A glutamate on a loop of kynurenine formamidase, the target, sits at the center of this site, where all three VH CDRs of an antibody Fv meet it. All structures and binding effects described here are computed, and experiments might show something different.

Target sequence: MRMIDLSHFIEEGMPQYPGQPEIKVERLVEVEKDGYQLTELKYVVHLGTHCDAPAHFIEKGDTIEKLPVDFYSGEAVIVDVPHLPDRLMRPELLEGVDLKEGDIVIFRTGMSKYWREEAYIKEFPYLTEELAHFLVDKKVKAIGLDTISPDPVETEDFPVHHVLLGNKVGIIENLTNLEAIDKKRFLFIALPLKIKGSDGSPVRAVAILE

Starting design: VH: QVQLQESGPGLVKPSETLSLTCTVSGFPVGGKIWHWVRQAPGKGLEWLGVILPLGGTLYNTPFTSRLTISVDTSKNQFSLKLSSVTAADTAVYYCARGKDREGLHWGQGTLVTVSS VL: EIVLTQSPDFQSVTPKEKVTITCRASQSVFSLLHWYQQKPDQSPKLLIKHVSTLESGIPSRFSGSGSGTDFTLTINSLEAEDAATYYCQQSNRYPYTFGQGTKLEIK

Folding the sequences together gives this model.
């Protein structure tokens, strides 16, 4: 069993969706001075590598703690996304993919290499509504992205989030290290923190290869 | 139906901060995309920046260090501040509405002159 | 950034004539191109969005065409009130950019 880490560091100054509060990481005490170390985190659950619950956008949608523990985990398939000059991810990306009901679809865009650059926020590809509906119709369990969002920052209505979360298709955002995955299909694991009432959770996302 | 009205001082001294407000009528300002654009006298249109639904901003490169765009939901307004102005910043300033990569709907514009 | 180049910069035109203004983008903007009319001492007014969709209240003598990098604004049978400066604008990526403008005057 080989485990590949697909998660970004959680740290001050990391990229965030435009307008979200900055993370605060505070070392309250230190081993050298106080005999032990204690760190306090203050941040929104949608920073860094994380998952979205239906409650993020759906009125009376399930909160993160009400979902099955494996809601974001299972057999995954990599879909490579080429450079898209118009930034639009369309259903044609899935041509030739042997997609099975219950699959987790991981879109590998290559954007994670720009994690600390303006391009990560300004130039990421995002899903068309048509692709979101196609994934729902194929009964995909969840999607994973190495981008900050499945919708563009130019959106006010977040149509892809509504389509996916309204149909209980999970969303994992800000994946990284997808280039280390050398297989088309693999076991993907993302386990949310059991945060009562939350609209999402940070995760340590991993690929498990045999 | 959305109406936009720019307001602020028409004269600003060099090196000071140009400060403008756009009052939005008939539509809530919060959670929306708002732009600022300017036009120097006799010149073309120059996009300055945008404020996005969660309050994040994107600025045109020449203005990154000098420009601040903000929203005040209690007054239903959004604002522009441009620091360290020079005569080159003399222009008509427009606030504008545009979402989802659509075209822009413009306010009436206000002339700001930068002069001693 | 995406540069938009309009042609011509200036045109003196006779009423009832067909007028054509072009806009060329330095890279593809797909269908994310818009046209504005600006009369003296007025703010720009959106005429056409997404290449060819006429805004509500804009006369049908205005039309737009093109895709990718080459776009055209057409005025079929010019009227005196159409004397103005016309701008194209792209919304494919930030920063939004405008063409340099085309000024139409009536002979």
């Amino acid at each position: 069993m080989r485990m590949i880490d697909l998660s970004h560091f959680i740290e001050e100054g990391m990229p965030q969706y435009p307008g979200q509060p900055e993370i605060k990481v505070e070392r309250l005490v230190e081993v050298e001075k106080d005999g032990y170390q204690l760190t306090e985190l203050k941040y929104v659950v949608h920073l860094g590598t994380h998952c979205d619950a239906p409650a993020h956008f759906i009125e009376k949608g399930d909160t993160i703690e009400k979902l099955p523990v494996d809601f974001y985990s299972g057999e995954a398939v990599i879909v490579d996304v080429p450079h898209l000059p118009d930034r639009l991810m369309r259903p044609e990306l899935l041509e030739g993919v042997d997609l099975k009901e219950g699959d987790i679809v991981i879109f590998r865009t290559g954007m994670s290499k720009y994690w600390r650059e303006e391009a990560y926020i300004k130039e990421f590809p995002y899903l068309t509504e048509e692709l979101a509906h196609f994934l729902v119709d194929k009964k995909v369990k969840a999607i994973g992205l190495d981008t900050i969002s499945p919708d563009p920052v130019e959106t006010e209505d977040f149509p892809v989030h509504h389509v996916l979360l309204g149909n209980k298709v999970g969303i994992i955002e800000n994946l990284t290290n997808l280039e280390a995955i050398d297989k088309k299909r693999f076991l993907f694991i993302a386990l949310p923190l059991k945060i009562k009432g939350s609209d999402g959770s940070p995760v340590r996302a991993v690929a498990i290869l045999e | 139906q959305v109406q936009l009205q720019e307001s602020g001082p028409g004269l600003v001294k060099p090196s000071e901060t140009l400060s403008l407000t756009c009052t939005v009528s008939g539509f809530p300002v919060g959670g929306k995309i708002w732009h600022w654009v300017r036009q120097a006298p006799g010149k073309g249109l120059e996009w300055l920046g945008v404020i996005l639904p969660l309050g994040g901003t994107l600025y045109n490169t020449p203005f990154t260090s000098r420009l601040t765009i903000s929203v005040d939901t209690s007054k239903n307004q959004f604002s522009l501040k441009l620091s360290s102005v020079t005569a080159a910043d003399t222009a008509v300033y427009y606030c504008a509405r545009g979402k989802d990569r659509e075209g822009l709907h413009w306010g009436q514009g206000t002339l700001v002159t930068v002069s001693s | 950034e995406i540069v938009l180049t309009q042609s011509p910069d200036f045109q003196s035109v006779t009423p009832k004539e067909k007028v054509t203004i072009t806009c060329r983008a330095s890279q593809s903007v797909f269908s994310l191109l818009h046209w504005y009319q600006q009369k003296p001492d007025q703010s720009p007014k959106l005429l056409i969005k997404h290449v060819s969709t006429l805004e509500s209240g804009i006369p049908s003598r205005f039309s737009g065409s093109g895709s990718g990098t080459d776009f055209t604004l057409t005025i079929n049978s010019l009227e005196a009130e159409d004397a103005a400066t016309y701008y194209c604008q792209q919304s494919n990526r930030y920063p939004y950019t405008f063409g340099q403008g085309t000024k139409l005057e009536i002979k």

Residues are numbered sequentially along each chain, not by an antibody scheme. Antibody residues are marked VH or VL, and unmarked ones, such as that glutamate, Glu156, belong to the target. Each variant is built on and compared with the template, the best design so far.

## Variant 1: VH Leu54 to Pro

In CDR-H2, VH Leu54 rests against Tyr17 and Gly19. Changing it to proline is computed to be strongly unfavorable. No reliable bound structure emerges, though proline may both shorten the side chain's reach and distort the loop.

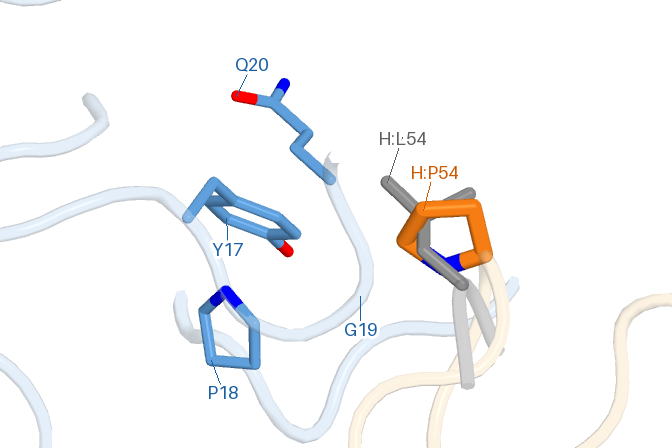
VH Leu54 (gray) to Pro (orange), with target residues Tyr17, Pro18, Gly19 and Gln20 in blue. Here and below, any dashes link polar atoms that lie close in one sampled model; only those that persist from model to model count as bonds in the text.

## Variant 2: VH Ile33 to Arg

VH Ile33, in CDR-H1, lies against Glu154 and Glu156 and makes a backbone hydrogen bond to the latter. With arginine here, predicted binding is greatly reduced. The Fv cannot be placed with confidence; perhaps the long side chain fits poorly despite its complementary charge.

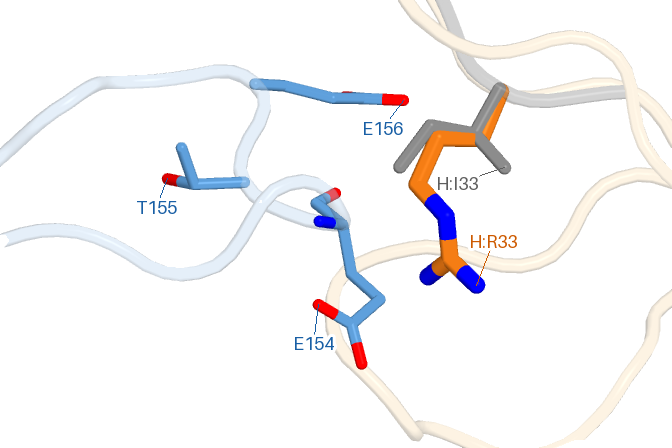
VH Ile33 to Arg, beside target Glu154, Thr155 and Glu156.

## Variant 3: VH Gly56 to Met and VH Arg101 to Leu

VH Gly56 grazes Pro18 and Gly19, while VH Arg101 in CDR-H3 hydrogen-bonds to Tyr126, leans on Glu154 and sits near the like-charged Arg87. The pair of changes comes out far behind in the prediction. There is no dependable pose to interpret, and this variant cannot separate the two effects.

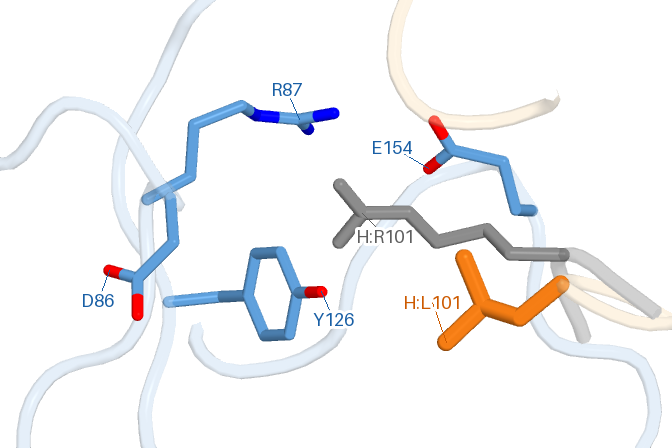
VH Arg101 to Leu, laid onto the earlier design's pose, with target Asp86, Arg87, Tyr126 and Glu154.

## Variant 4: VH Leu58 to Phe

VH Leu58, in CDR-H2, touches Lys122 on a target helix. Phenylalanine is predicted to improve binding, and this variant becomes the template. The ring keeps Lys122 and also reaches Ile121 and Val153, so it probably fills a nonpolar patch between helix and loop better than leucine does.

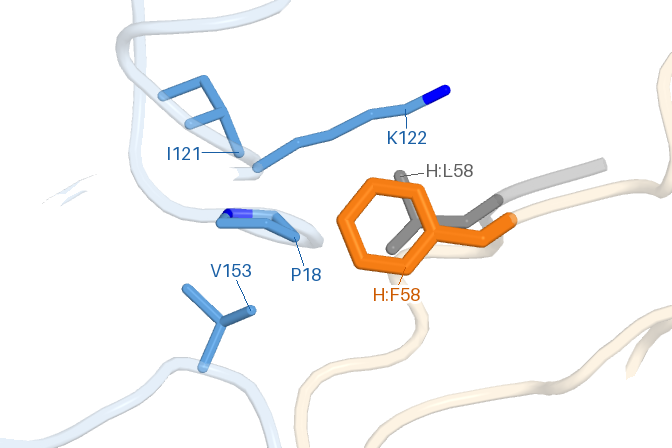
VH Leu58 to Phe, among target Pro18, Ile121, Lys122 and Val153.

## Variant 5: VH Arg101 to Ile

Isoleucine replaces the arginine that contacts Tyr126 and Glu154. Predicted binding is sharply reduced. The new residue finds no lasting partner, VH Leu54 loses Gly19 and VH Phe58 loses Val153, although VL Arg93 picks up Glu123. A short nonpolar side chain cannot supply the hydrogen bond to Tyr126, which may help seat the Fv.

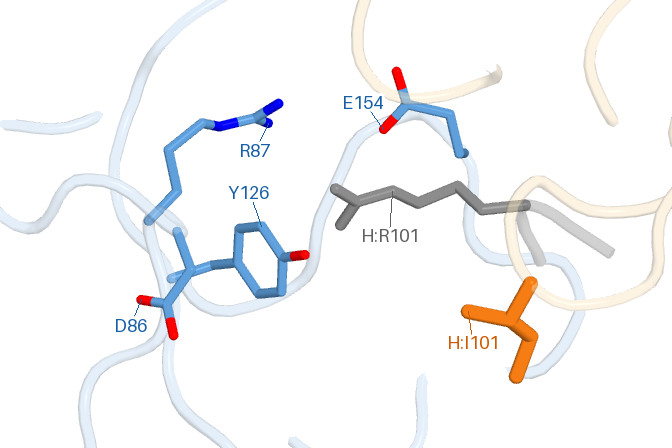
VH Arg101 to Ile, near target Asp86, Arg87, Tyr126 and Glu154.

## Variant 6: VH Ile33 to Arg with VH Phe58 present

The isoleucine against Glu154 and Glu156 again becomes arginine, now on the newer template. The change is predicted to impair binding. Arginine keeps those contacts but forms no salt bridge, while VH Leu52, VH Leu54 and VH Lys99 lose packing against Val153, Gly19 and Glu156, respectively. Its length seems to disturb its neighbors with no return on its charge.

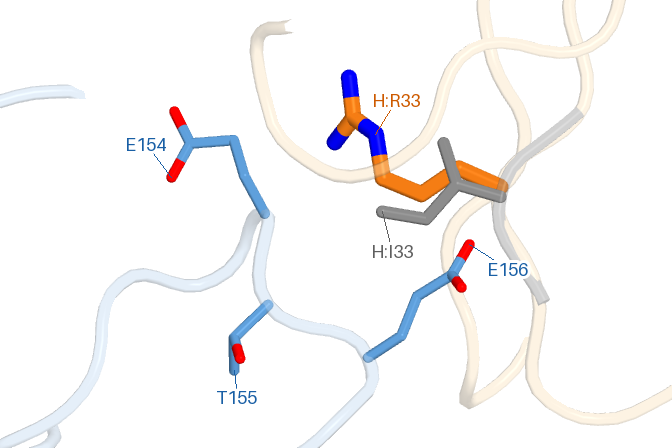
VH Ile33 to Arg, with target Glu154, Thr155 and Glu156.

## Variant 7: VH Phe58 to Tyr and VH Arg97 to Tyr

VH Phe58 spans Ile121, Lys122 and Val153, and VH Arg97 forms a salt bridge with Glu156. Together, the tyrosines are computed to be unfavorable. VH Tyr58 retains only Lys122, and VH Tyr97 touches and hydrogen-bonds to Glu156 without pairing its charge. The cost could lie in the lost salt bridge, a hydroxyl ill suited to the nonpolar patch, or both.

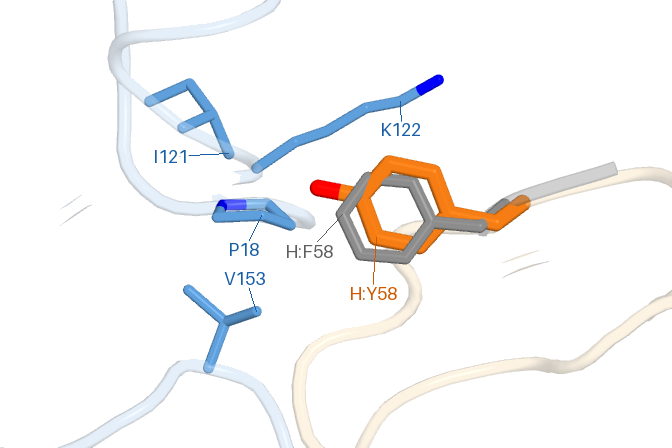
VH Phe58 to Tyr, with target Pro18, Ile121, Lys122 and Val153.

## Variant 8: VH Gly31 to His and VL Arg93 to Tyr

VH Gly31 only brushes Glu156, as VL Arg93 does Glu123. Predicted binding is essentially unchanged, and the template stays. VH His31 remains marginal, whereas VL Tyr93 settles against Lys122 and Glu123 and hydrogen-bonds to the latter. VH Phe58 shifts from Val153 to Pro18. The added contacts apparently bring little net benefit.

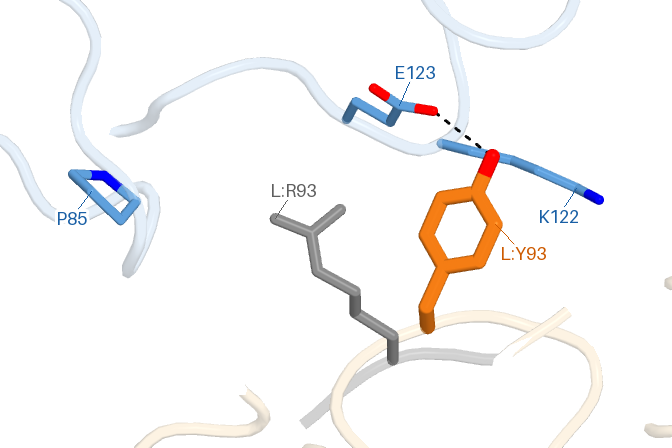
VL Arg93 to Tyr, near target Pro85, Lys122 and Glu123.

## Variant 9: VH Asp100 to His and VL Leu32 to Phe

VH Asp100 sits close to another negative charge, Asp157, and VL Leu32 has no consistent target contact. This variant comes out ahead in the prediction, and both changes enter the template.

VH His100 hydrogen-bonds to Tyr126 and lies against Pro152 and Glu154, while VH Arg101 trades its Glu154 contact for a hydrogen bond to the Asp86 backbone. Replacing charge repulsion with a polar ring is the likely benefit. VL Phe32 still does not engage the target, but an indirect contribution cannot be excluded.

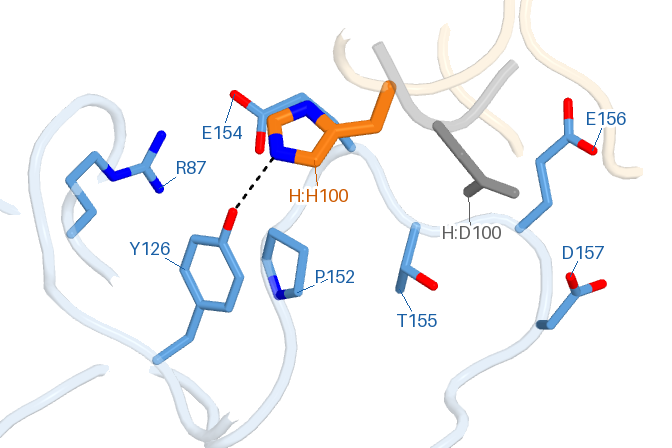
VH Asp100 to His, with target residues including Tyr126, Pro152, Glu154 and Asp157.

## Variant 10: VH Arg101 to Leu

VH Arg101 now links the Asp86 backbone and Tyr126 through hydrogen bonds. Leucine, this time as the only change, is predicted to impair binding. It barely reaches Tyr126, and losing both bonds probably outweighs any relief from removing a positive charge near Arg87.

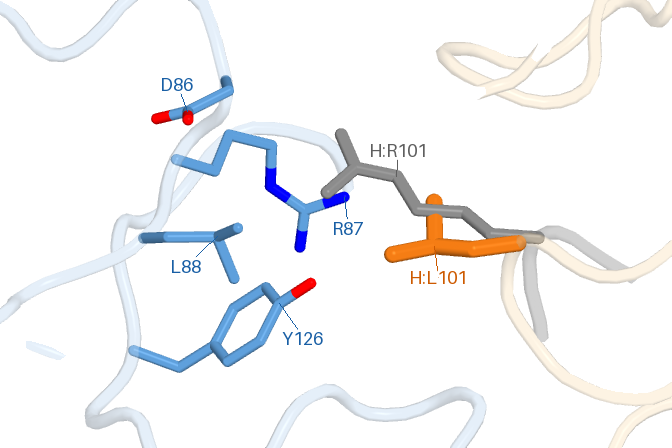
VH Arg101 to Leu, beside target Asp86, Arg87, Leu88 and Tyr126.

## Variant 11: VH Leu54 to Phe and VL Phe30 to Arg

VH Leu54 contacts Tyr17 and Gly19, and VL Phe30 in CDR-L1 covers Pro85 and Asp86. Changing both is computed to be highly unfavorable. VH Phe54 keeps Tyr17 and exchanges Gly19 for Phe158, while VL Arg30 touches only Asp86, without a salt bridge. Lost aromatic packing on Pro85 is one plausible cause and extra bulk in CDR-H2 is another.

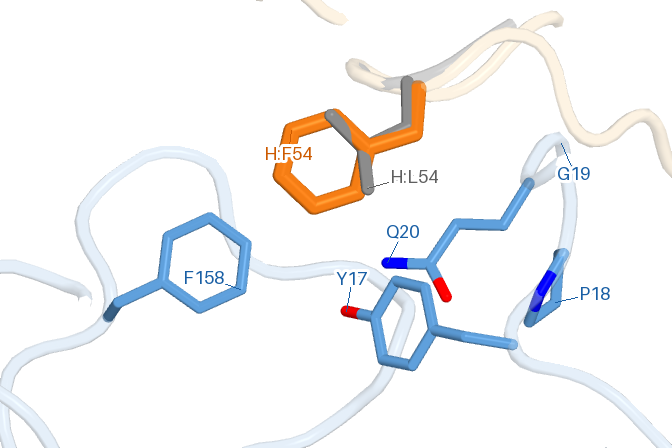
VH Leu54 to Phe, with target Tyr17, Pro18, Gly19, Gln20 and Phe158.

## Variant 12: VH Pro53 to Asn and VH Gly56 to Asn

VH Pro53 rests on Glu156, and VH Gly56 skims Pro18 and Gly19. With two asparagines, predicted binding is much reduced. VH Asn53 meets Glu154 and hydrogen-bonds to the backbone of Val153 and Thr155, but VH Asn56 has no stable partner and VH Phe58 loses Lys122 and Val153. Proline and glycine often set a loop's shape, so replacing them may pull CDR-H2 out of position.

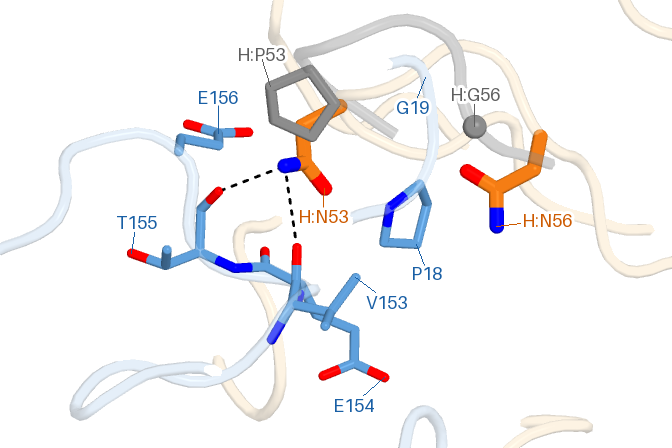
VH Pro53 to Asn and VH Gly56 to Asn, with target Pro18, Gly19 and Val153 through Glu156.

## Variant 13: VL Tyr94 to Ile

In CDR-L3, VL Tyr94 leans on Glu154. Isoleucine leaves predicted binding about the same and is not carried forward. It hardly touches Glu154, which suggests that the ring's contact contributes little in this template.

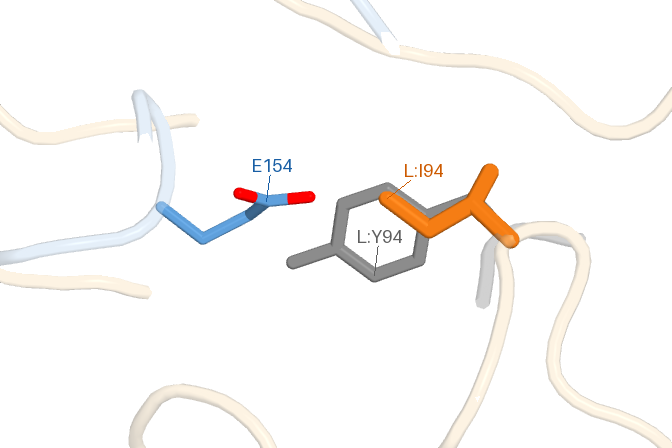
VL Tyr94 to Ile, next to target Glu154.

## Variant 14: VH Gly31 to Tyr and VH Ile33 to His

VH Gly31 lies at the fringe of Glu156, and VH Ile33 contacts both Glu154 and Glu156. The combination is predicted to impair binding severely. No trustworthy pose results, so crowding by the two new rings is only a guess.

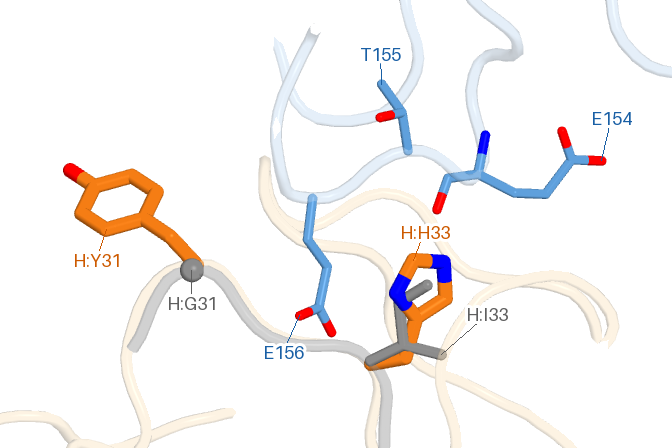
VH Ile33 to His and VH Gly31 to Tyr, near target Glu154, Thr155 and Glu156.

## Variant 15: VH Arg101 to Lys

Lysine keeps the charge of the arginine that bonds to Tyr126 and the Asp86 backbone. It comes out far behind in the prediction. Both hydrogen bonds disappear, leaving a glancing contact with Tyr126. The position appears to need arginine's reach and branched array of hydrogen-bond donors, which charge alone cannot replace.

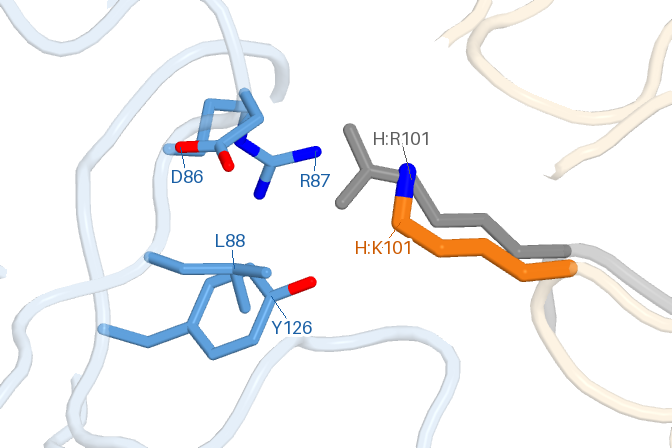
VH Arg101 to Lys, with target Asp86, Arg87, Leu88 and Tyr126.

## Variant 16: VH Ile33 to Leu

The isoleucine against Glu154 and Glu156 becomes its isomer, which branches one carbon farther from the backbone. The change is computed to be favorable and joins the template.

VH Leu33 keeps the Glu154 contact and the backbone hydrogen bond to Glu156, though it no longer packs against Glu156. Glu154 gains a contact from VH Pro53 and a hydrogen bond from VL Tyr94. Meanwhile, VH Leu52 moves from Val153 to Pro18, and VH Lys99 loses its salt bridge with Asp157. Leucine may allow a closer fit around Glu154, but these mixed shifts do not settle the cause.

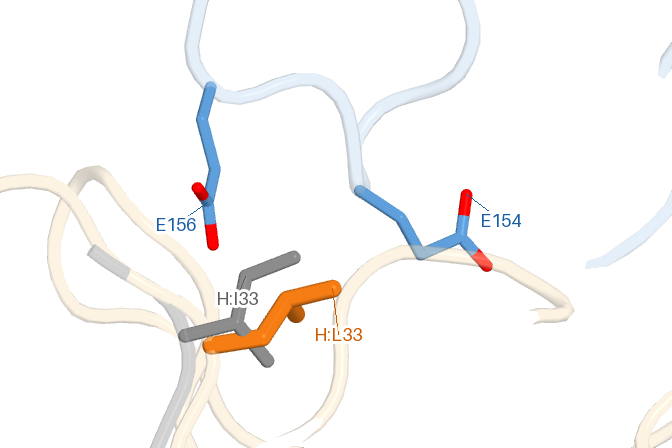
VH Ile33 to Leu, beside target Glu154 and Glu156.

## Variant 17: VH His100 to Tyr and VH Arg101 to Ala

Both old residues hydrogen-bond to Tyr126; VH His100 also touches Pro152 and Glu154, and VH Arg101 bonds to the Asp86 backbone. Predicted binding is reduced. VH Tyr100 preserves the histidine's contacts and adds packing on Tyr126 and a hydrogen bond to Arg87, but VH Ala101 falls short of the target. Losing arginine is the likely cost, as in earlier variants, and the tyrosine's own effect remains unknown.

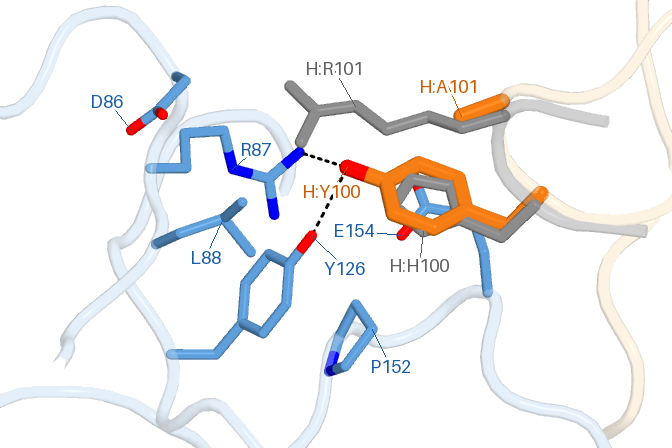
VH His100 to Tyr and VH Arg101 to Ala, with target residues including Asp86, Arg87, Tyr126, Pro152 and Glu154.

## The resulting design and the target's preferences

Variant 16 is the best design overall and comes out far ahead of the start in the prediction, with a confidently modelled interface. It carries VH Ile33 to Leu, VH Leu58 to Phe, VH Asp100 to His and VL Leu32 to Phe.

Final design: VH: QVQLQESGPGLVKPSETLSLTCTVSGFPVGGKLWHWVRQAPGKGLEWLGVILPLGGTFYNTPFTSRLTISVDTSKNQFSLKLSSVTAADTAVYYCARGKHREGLHWGQGTLVTVSS VL: EIVLTQSPDFQSVTPKEKVTITCRASQSVFSFLHWYQQKPDQSPKLLIKHVSTLESGIPSRFSGSGSGTDFTLTINSLEAEDAATYYCQQSNRYPYTFGQGTKLEIK

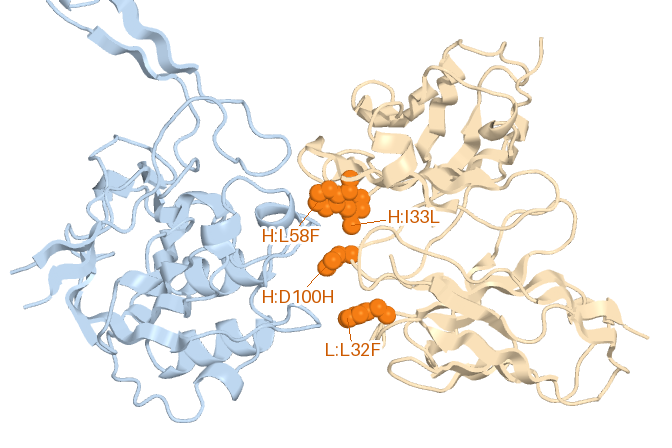
The final complex, with the target in pale blue, the Fv in pale orange and side chains that differ from the start as orange spheres.

The predictions favor a binder that surrounds Glu154 and Glu156, with leucine at VH 33, packing from VH Lys32, VH Pro53 and VH Lys99, and a salt bridge from VH Arg97. They favor hydrogen bonds to Tyr126, most clearly from arginine at VH 101 and probably also from histidine at VH 100. Nonpolar side chains hold the flanks: phenylalanine at VH 58 on Ile121, Lys122 and Val153, leucine at VH 54 on Tyr17 and Phe158, and, less certainly, phenylalanine at VL 30 on Pro85. VL 93 and VL 94 appear more tolerant.

The models argue against replacing VH Arg101, even with lysine, and against arginine at VH 33 or proline at VH 54. On the weaker evidence of paired changes, they also disfavor an acid at VH 100 near Asp157 and the loss of the proline and glycine in CDR-H2.